# Fitting a helical minibinder to a Trm112 family protein

A lone arginine sits on a loop at our binding site, its long, charged side chain keeping company with isoleucines, leucines and prolines. The site belongs to a Trm112 family protein from Gammaproteobacteria, and our binder is a helical miniprotein of 94 residues. Every binding verdict here is computed from a predicted structure, and nothing is measured.

Target sequence: MKSEIISILRCPHTGEELTLFLLKDYKNRQNNNLENKLNIIKKHCVLNQLSKVLYNSSLTFLYPVIDEIPMLDPSKAIPIGSNS

Starting binder: SIIKPFKLALEYAREFREKVVKKAENKEKAINSLLVQLQRISREMKKVEKKKKGLSKKEKKELKKLIKENEKLYKKYKKEAKKYKKEEEKKKKQ

A model of the two together, with the target as the first chain:
Amino acid sequence: MKSEIISILRCPHTGEELTLFLLKDYKNRQNNNLENKLNIIKKHCVLNQLSKVLYNSSLTFLYPVIDEIPMLDPSKAIPIGSNS
Amino acid sequence: SIIKPFKLALEYAREFREKVVKKAENKEKAINSLLVQLQRISREMKKVEKKKKGLSKKEKKELKKLIKENEKLYKKYKKEAKKYKKEEEKKKKQ
Repeated sequence: MKSEIISILRCPHTGEELTLFLLKDYKNRQNNNLENKLNIIKKHCVLNQLSKVLYNSSLTFLYPVIDEIPMLDPSKAIPIGSNS
Repeated sequence: SIIKPFKLALEYAREFREKVVKKAENKEKAINSLLVQLQRISREMKKVEKKKKGLSKKEKKELKKLIKENEKLYKKYKKEAKKYKKEEEKKKKQ
């Protein structure tokens, strides 16, 4: 996936900007000052066997990146928080 | 290049249709999400075109071409979306 397109893509549910998360980078940065939100994303990646996801800025949905294709299909969205 | 991300976004749109929509369980939902992205890509290109700052004459011409290409893709996939909507409606009546 060419990272340049991420800045143009938006969350299909909320219209928010998306940010790339790579599971391997999280595992490889022990002195990275990680927040609880990134740990939640990591847990979802492990549970769903995903190495690469996009998350929206409100941290309510994840989208798999499979074969370098962002799966910005609402049916592929993984909910990770409250929308209330 | 200001233009390159838009070229890549249209390449993404075609790849999504071929690899994701074709294999989707609900093709209507998958292609509708693509239509939303194409609209957003078009709006972003038009914002850059109107801003005019930092674009050469060649880049402005290329951007107009990409906007027209995006519109052609949108119309094509909108027709496919109508077809998939009818297919989903038939499934619900069975």

In the starting model, the binder's first helix runs from target residues E4 and I5 to the target loop spanning I69 to L72. Its second helix meets that arginine, R10, along with the target's I8 and P74. Each variant is made from the best design so far, the template, and compared with it. Mutations always refer to the binder.

## 1. R40Q

With R40Q in place, the target is predicted to be engaged less well than by the template. R40, on helix 2, lies against the target's R10 and hydrogen-bonds to the backbone of its C11. Glutamine is shorter and may lack the reach in this setting, but the variant has no reliable pose to check that against. R40 stays.

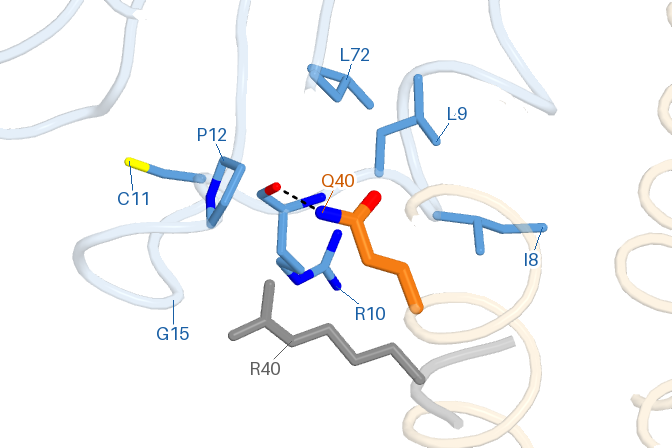
R40Q, with the old side chain in gray, the new one in orange, and target residues including R10 and C11 in blue. Dashes in these pictures mark polar contacts in a single prediction; a bond that most other predictions lack is treated as absent in the text.

## 2. S33G

With S33G in place, predicted binding rises. S33, on helix 2, hydrogen-bonds to the backbone of target L72 and rests on target P74, whereas glycine only grazes those residues and the target's P12. Lost contacts don't explain a gain, though removing the side chain may let the helix settle more comfortably. S33G joins the template.

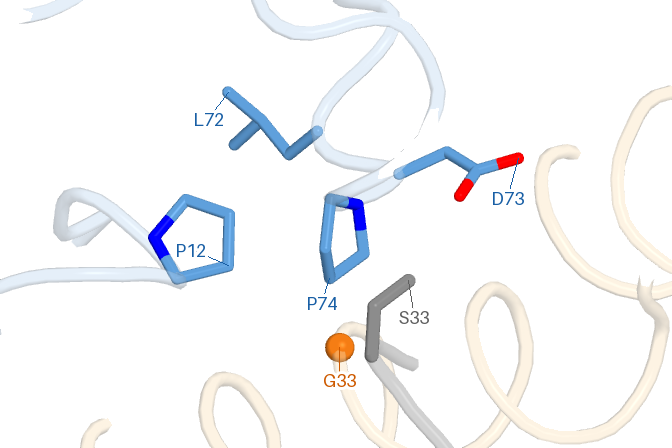
S33G beside target residues P12, L72 and P74.

## 3. A30L

For the A30L variant, we'd expect binding to be far weaker than the template's. A30, on helix 2, just brushes the target's D73, and with leucine the model finds no dependable binding arrangement. A bulky, oily side chain probably fits poorly so close to a charged aspartate. We keep alanine.

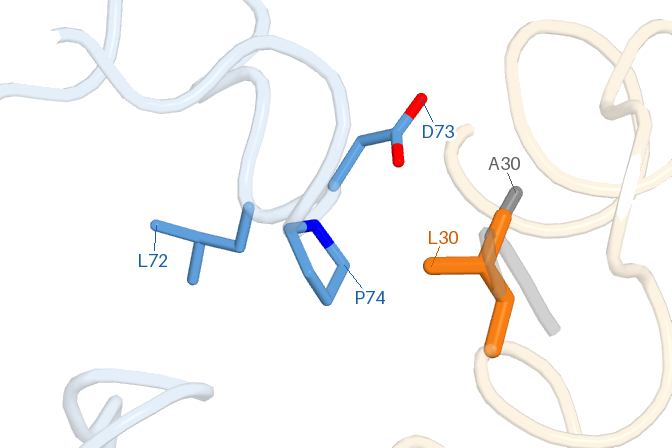
A30L near target residues L72, D73 and P74.

## 4. P5L

For this binder, P5L is predicted to be roughly binding-neutral. P5, early in helix 1, touches the target's E4, and leucine reaches its I5 as well. Meanwhile, binder K4 loses its salt bridge to target E4, and binder Q37 comes off target L9. The gain and losses may cancel, and the template keeps proline.

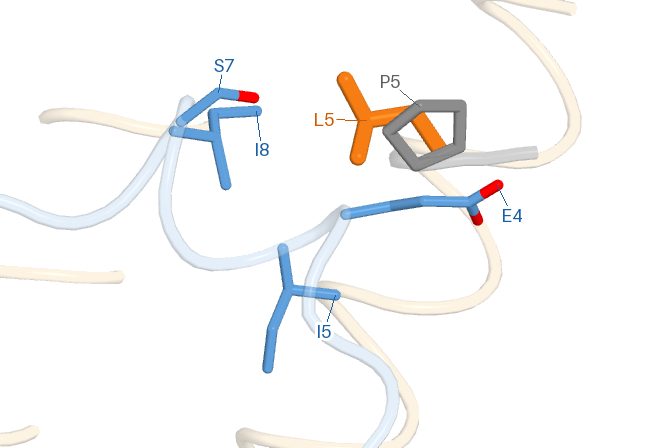
P5L with target residues E4, I5 and I8.

## 5. Y12V

With Y12V in place, the modelled binder engages the target far worse than the template does. Y12, on helix 1, nestles among the target's I5, L9 and P70 and hydrogen-bonds to the P70 backbone. The valine variant yields no trustworthy pose. Valine is probably too short for this hydrophobic patch, and its side chain cannot donate a hydrogen bond. Tyrosine stays.

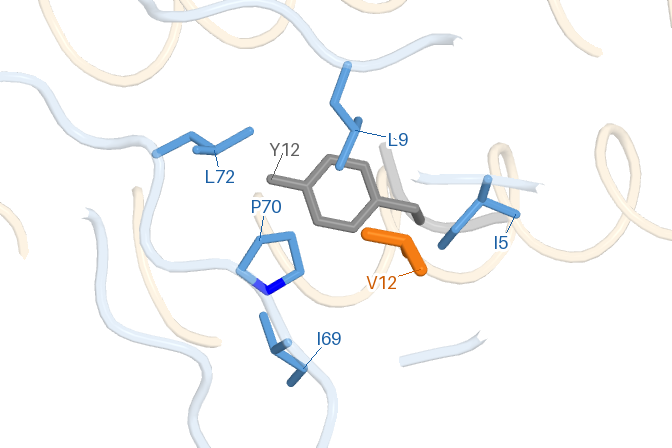
Y12V among target residues I5, L9 and P70.

## 6. E15W

With E15W in place, computed binding falls sharply. E15, on helix 1, leans on the target's I69, a reminder that charged side chains have carbon stems that can pack. Tryptophan might seem a natural partner for isoleucine, yet the model cannot place this variant with confidence. The rigid rings may be too large here, and the mutation is dropped.

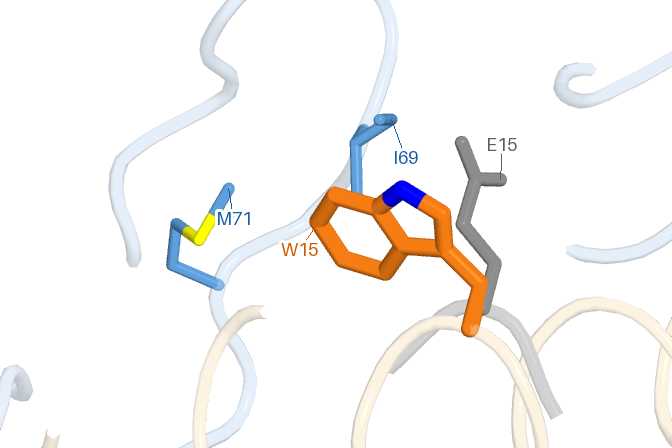
E15W next to target residues I69 and M71.

## 7. Y12W

For the Y12W variant, we'd expect stronger binding than the template's. Tryptophan keeps tyrosine's contacts with target I5, L9 and P70, and its ring NH can stand in for the hydroxyl in the hydrogen bond to the P70 backbone. It also reaches target L72, so fuller coverage of the patch may account for the gain. Y12W is carried forward.

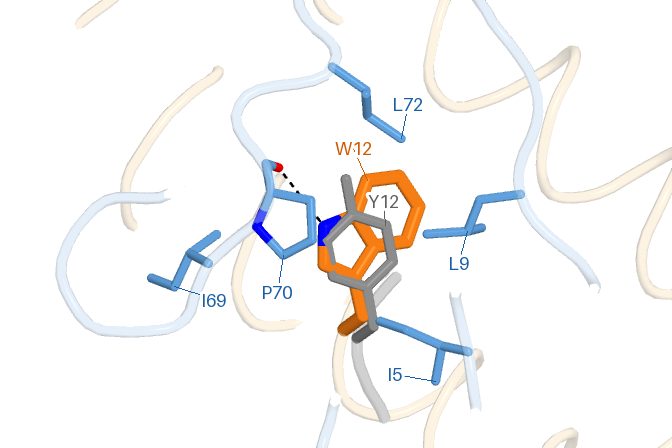
Y12W with target residues I5, L9, P70 and L72.

## 8. V36M

V36M is predicted to help binding. V36, on helix 2, makes no lasting contact with the target, while methionine settles against the target's P12. Its longer, flexible, nonpolar side chain seems to bridge a gap that valine cannot. The template now carries S33G/Y12W/V36M.

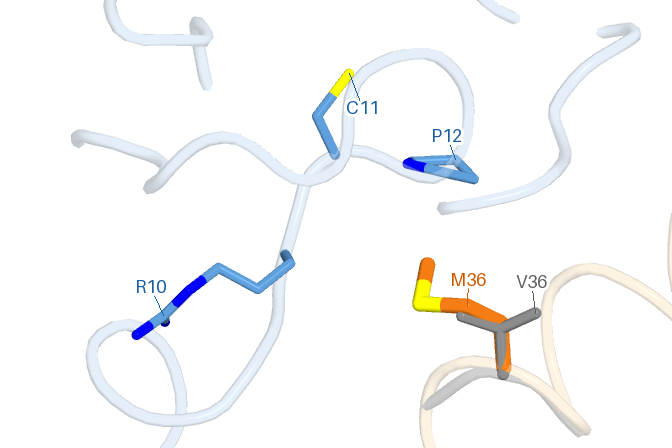
V36M beside target residues R10, C11 and P12.

## 9. R17H

With R17H in place, the target is engaged about as well as by the template, according to the prediction. Neither arginine nor histidine makes consistent contact with the target from this spot on helix 1, which probably explains the indifference. R17 remains.

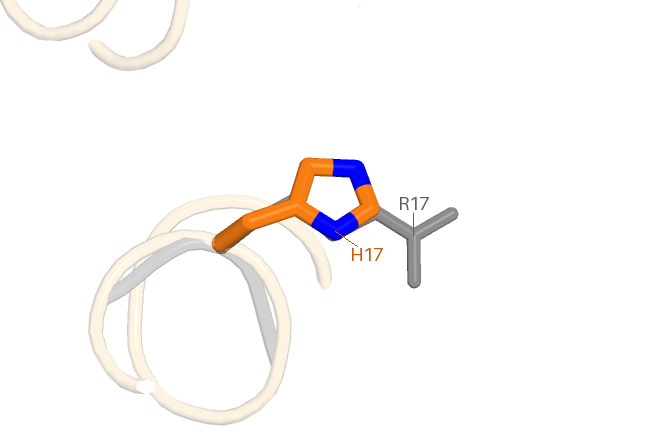
R17H, with no target residue near enough to be drawn.

## 10. F16R

With F16R in place, modelled binding drops steeply. F16, on helix 1, lays its ring against the target's M71, L72 and D73, and the arginine variant has no convincing docked structure. The nearby aspartate might look inviting for a positive charge, but the methionine and leucine likely need a nonpolar partner. We keep phenylalanine.

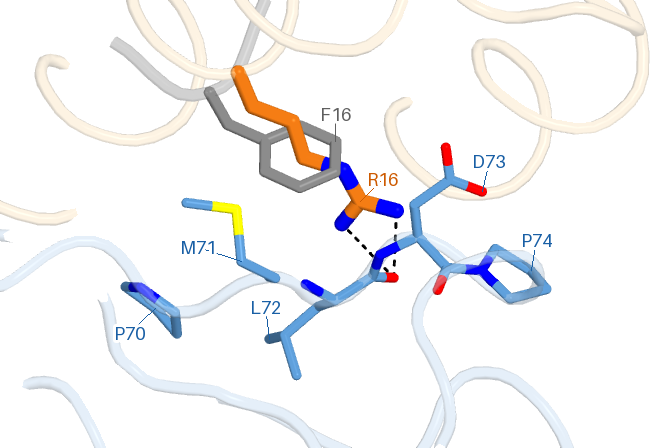
F16R alongside target residues M71, L72 and D73.

## 11. N26Y

For the N26Y variant, we'd expect binding on par with the template's. N26 sits in a binder loop and only skims the target's S75, as does tyrosine. Binder L8 picks up a contact with target K2, to no evident benefit. Extra bulk at this edge seems to find little to hold, and the template is unchanged.

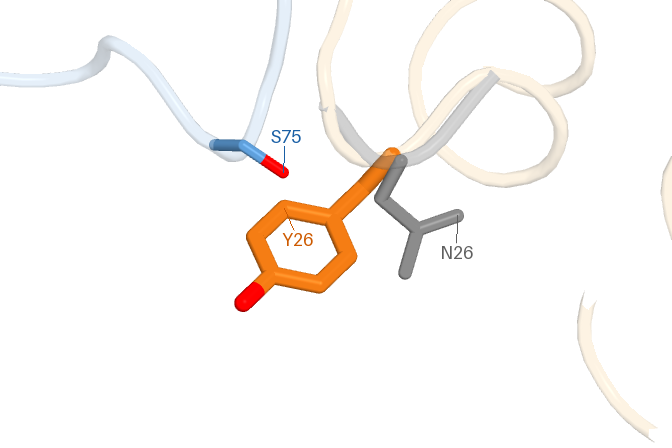
N26Y near target residue S75.

## 12. F16Q

For this binder, F16Q greatly hinders predicted binding. Glutamine gives up the ring's packing against target M71, L72 and D73, and merely brushes the target's I69 and P70. Although binder Q37 gains contact with target L72, the damage spreads along helix 1: K4 loses its salt bridge to target E4, A9 leaves target I8, and W12 loses its hydrogen bond to target P70.

Since charged and neutral polar replacements both fare badly, the missing hydrophobic ring is the likely common cause. F16 stays.

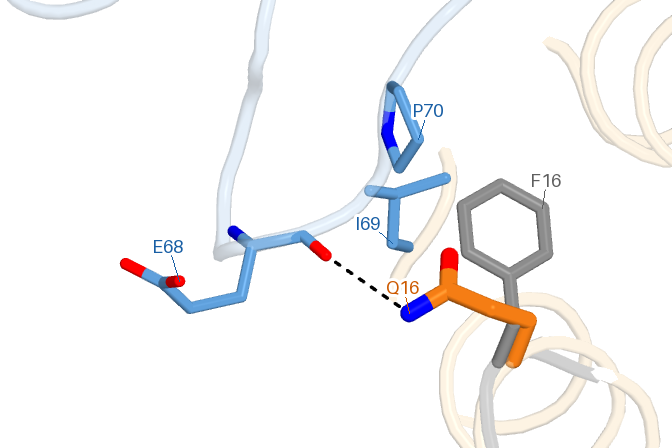
F16Q, with the old binder laid onto the new pose, near target residues E68, I69 and P70.

## 13. L8V/F16Q/R40S

With L8V/F16Q/R40S in place, predicted engagement of the target is far worse than the template's. On helix 1, V8 loses leucine's contact with target E4, and Q16 trades phenylalanine's packing for a hydrogen bond to the backbone of target E68. On helix 2, S40 bonds to the backbone of target R10, whereas arginine lies against R10 and bonds to the backbone of target I8.

The whole binder shifts. Its M36 now meets target L72 and D73, and its Q37 meets target P70, but its K4 and P5 lose their interactions with target E4, and its W12 leaves target L9. F16Q is very damaging alone and could explain the result, so the other mutations are hard to judge. None is kept.

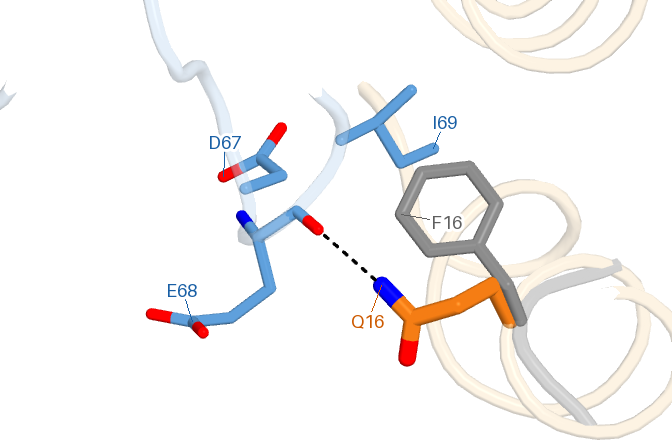
F16Q within L8V/F16Q/R40S, with the old binder laid onto the new pose, near target residues D67, E68 and I69.

## 14. K29P/R40Q/E71K

With K29P/R40Q/E71K in place, predicted binding rises. Near the start of helix 2, where proline is often tolerated, P29 rests on the target's S75, which lysine only grazes. Q40 keeps arginine's hydrogen bond to the backbone of target I8 and its packing against target R10, without putting a positive charge beside R10's own. Binder position 71, on helix 3, has no sustained target contact either way. Elsewhere, binder L8 gains target K2, binder A30 gains target D73, and binder A9 moves from target I8 to I5.

Relief of charge repulsion is a tempting explanation, but R40Q alone lowers predicted binding in the starting design, where arginine bonds to target C11 instead. Its effect may depend on the surroundings, or the other mutations may outweigh a cost. No single mutation can take the credit, and all three enter the template.

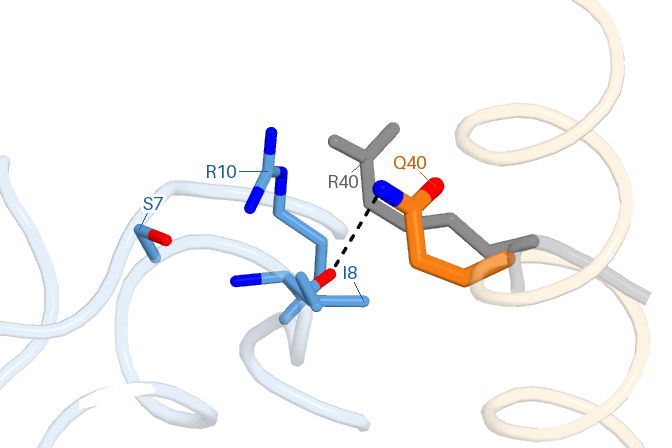
R40Q within K29P/R40Q/E71K, beside target residues S7, I8 and R10.

## 15. I41R

For the I41R variant, we'd expect weaker binding than the template's. I41, on helix 2, sits against the target's I8 and L9. Arginine still touches I8 and hydrogen-bonds to its backbone, but it leaves L9 and brings a positive charge close to target R10.

Binder Q40 also loses its hydrogen bond to target I8, and binder Q37 comes off target L9. On helix 1, P5 and A9 gain target I8, while L8 replaces A9 against target I5. Repulsion and poorer packing on L9 plausibly outweigh the gains. Isoleucine stays.

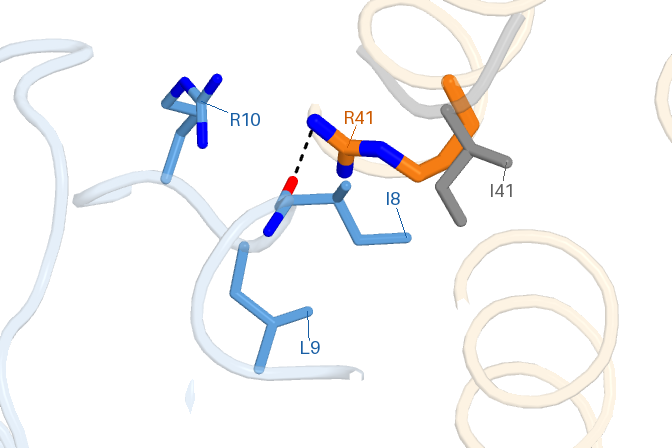
I41R with target residues I8, L9 and R10.

## 16. W12Y

For this binder, W12Y comes out about neutral for predicted binding. Tyrosine loses the contact with target L72 but retains the target's I5, L9 and P70, along with the backbone hydrogen bond. Tryptophan's earlier advantage therefore seems to depend on context, perhaps mattering less once other positions have changed. The template keeps W12.

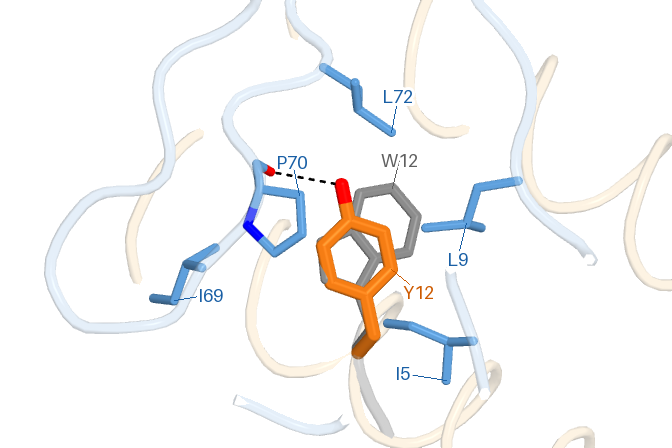
W12Y among target residues I5, L9, P70 and L72.

## The final design

The best design overall comes from variant 14 and carries Y12W/K29P/S33G/V36M/R40Q/E71K. Its interface is modelled with confidence, and it is predicted to bind far better than the starting binder.

Final sequence: SIIKPFKLALEWAREFREKVVKKAENKEPAINGLLMQLQQISREMKKVEKKKKGLSKKEKKELKKLIKENKKLYKKYKKEAKKYKKEEEKKKKQ

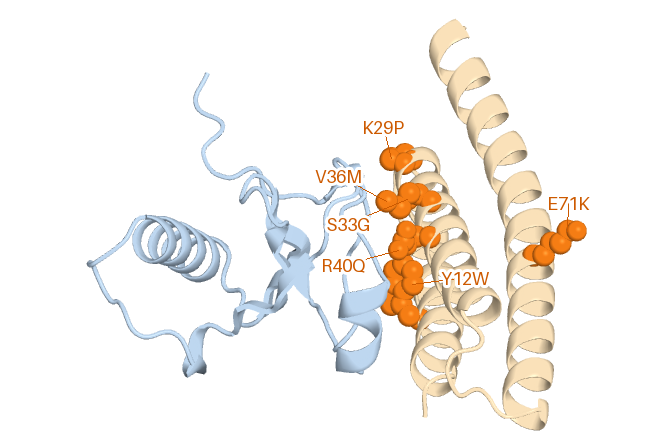
The final complex, with the target in pale blue, the binder in pale orange, and side chains that differ from the start as orange spheres.

## What this target wants from a binder

The predictions favor an aromatic core on binder helix 1. Position 12 suits tryptophan or tyrosine, which cover the target's I5, L9 and P70 while hydrogen-bonding to the P70 backbone. Position 16 suits phenylalanine, lying against target M71, L72 and D73. At the rim of the final model, binder K4 and E11 form salt bridges with target E4 and K2, respectively, though neither is tested directly.

On helix 2, the models favor glycine at 33, a long nonpolar methionine at 36 for target P12, and isoleucine at 41 for target I8 and L9. The target's R10 ends up with neutral or acidic partners: binder Q37 bonds to its backbone, M36 and Q40 lie against it, and E44 pairs with its charge. Binder P29, Q40 and K71 are supported only as a set.

The predictions argue against a small side chain like valine at binder position 12, polar or charged ones at 16, added bulk at 15 or 30, and a positive charge at 41, next to the target's arginine.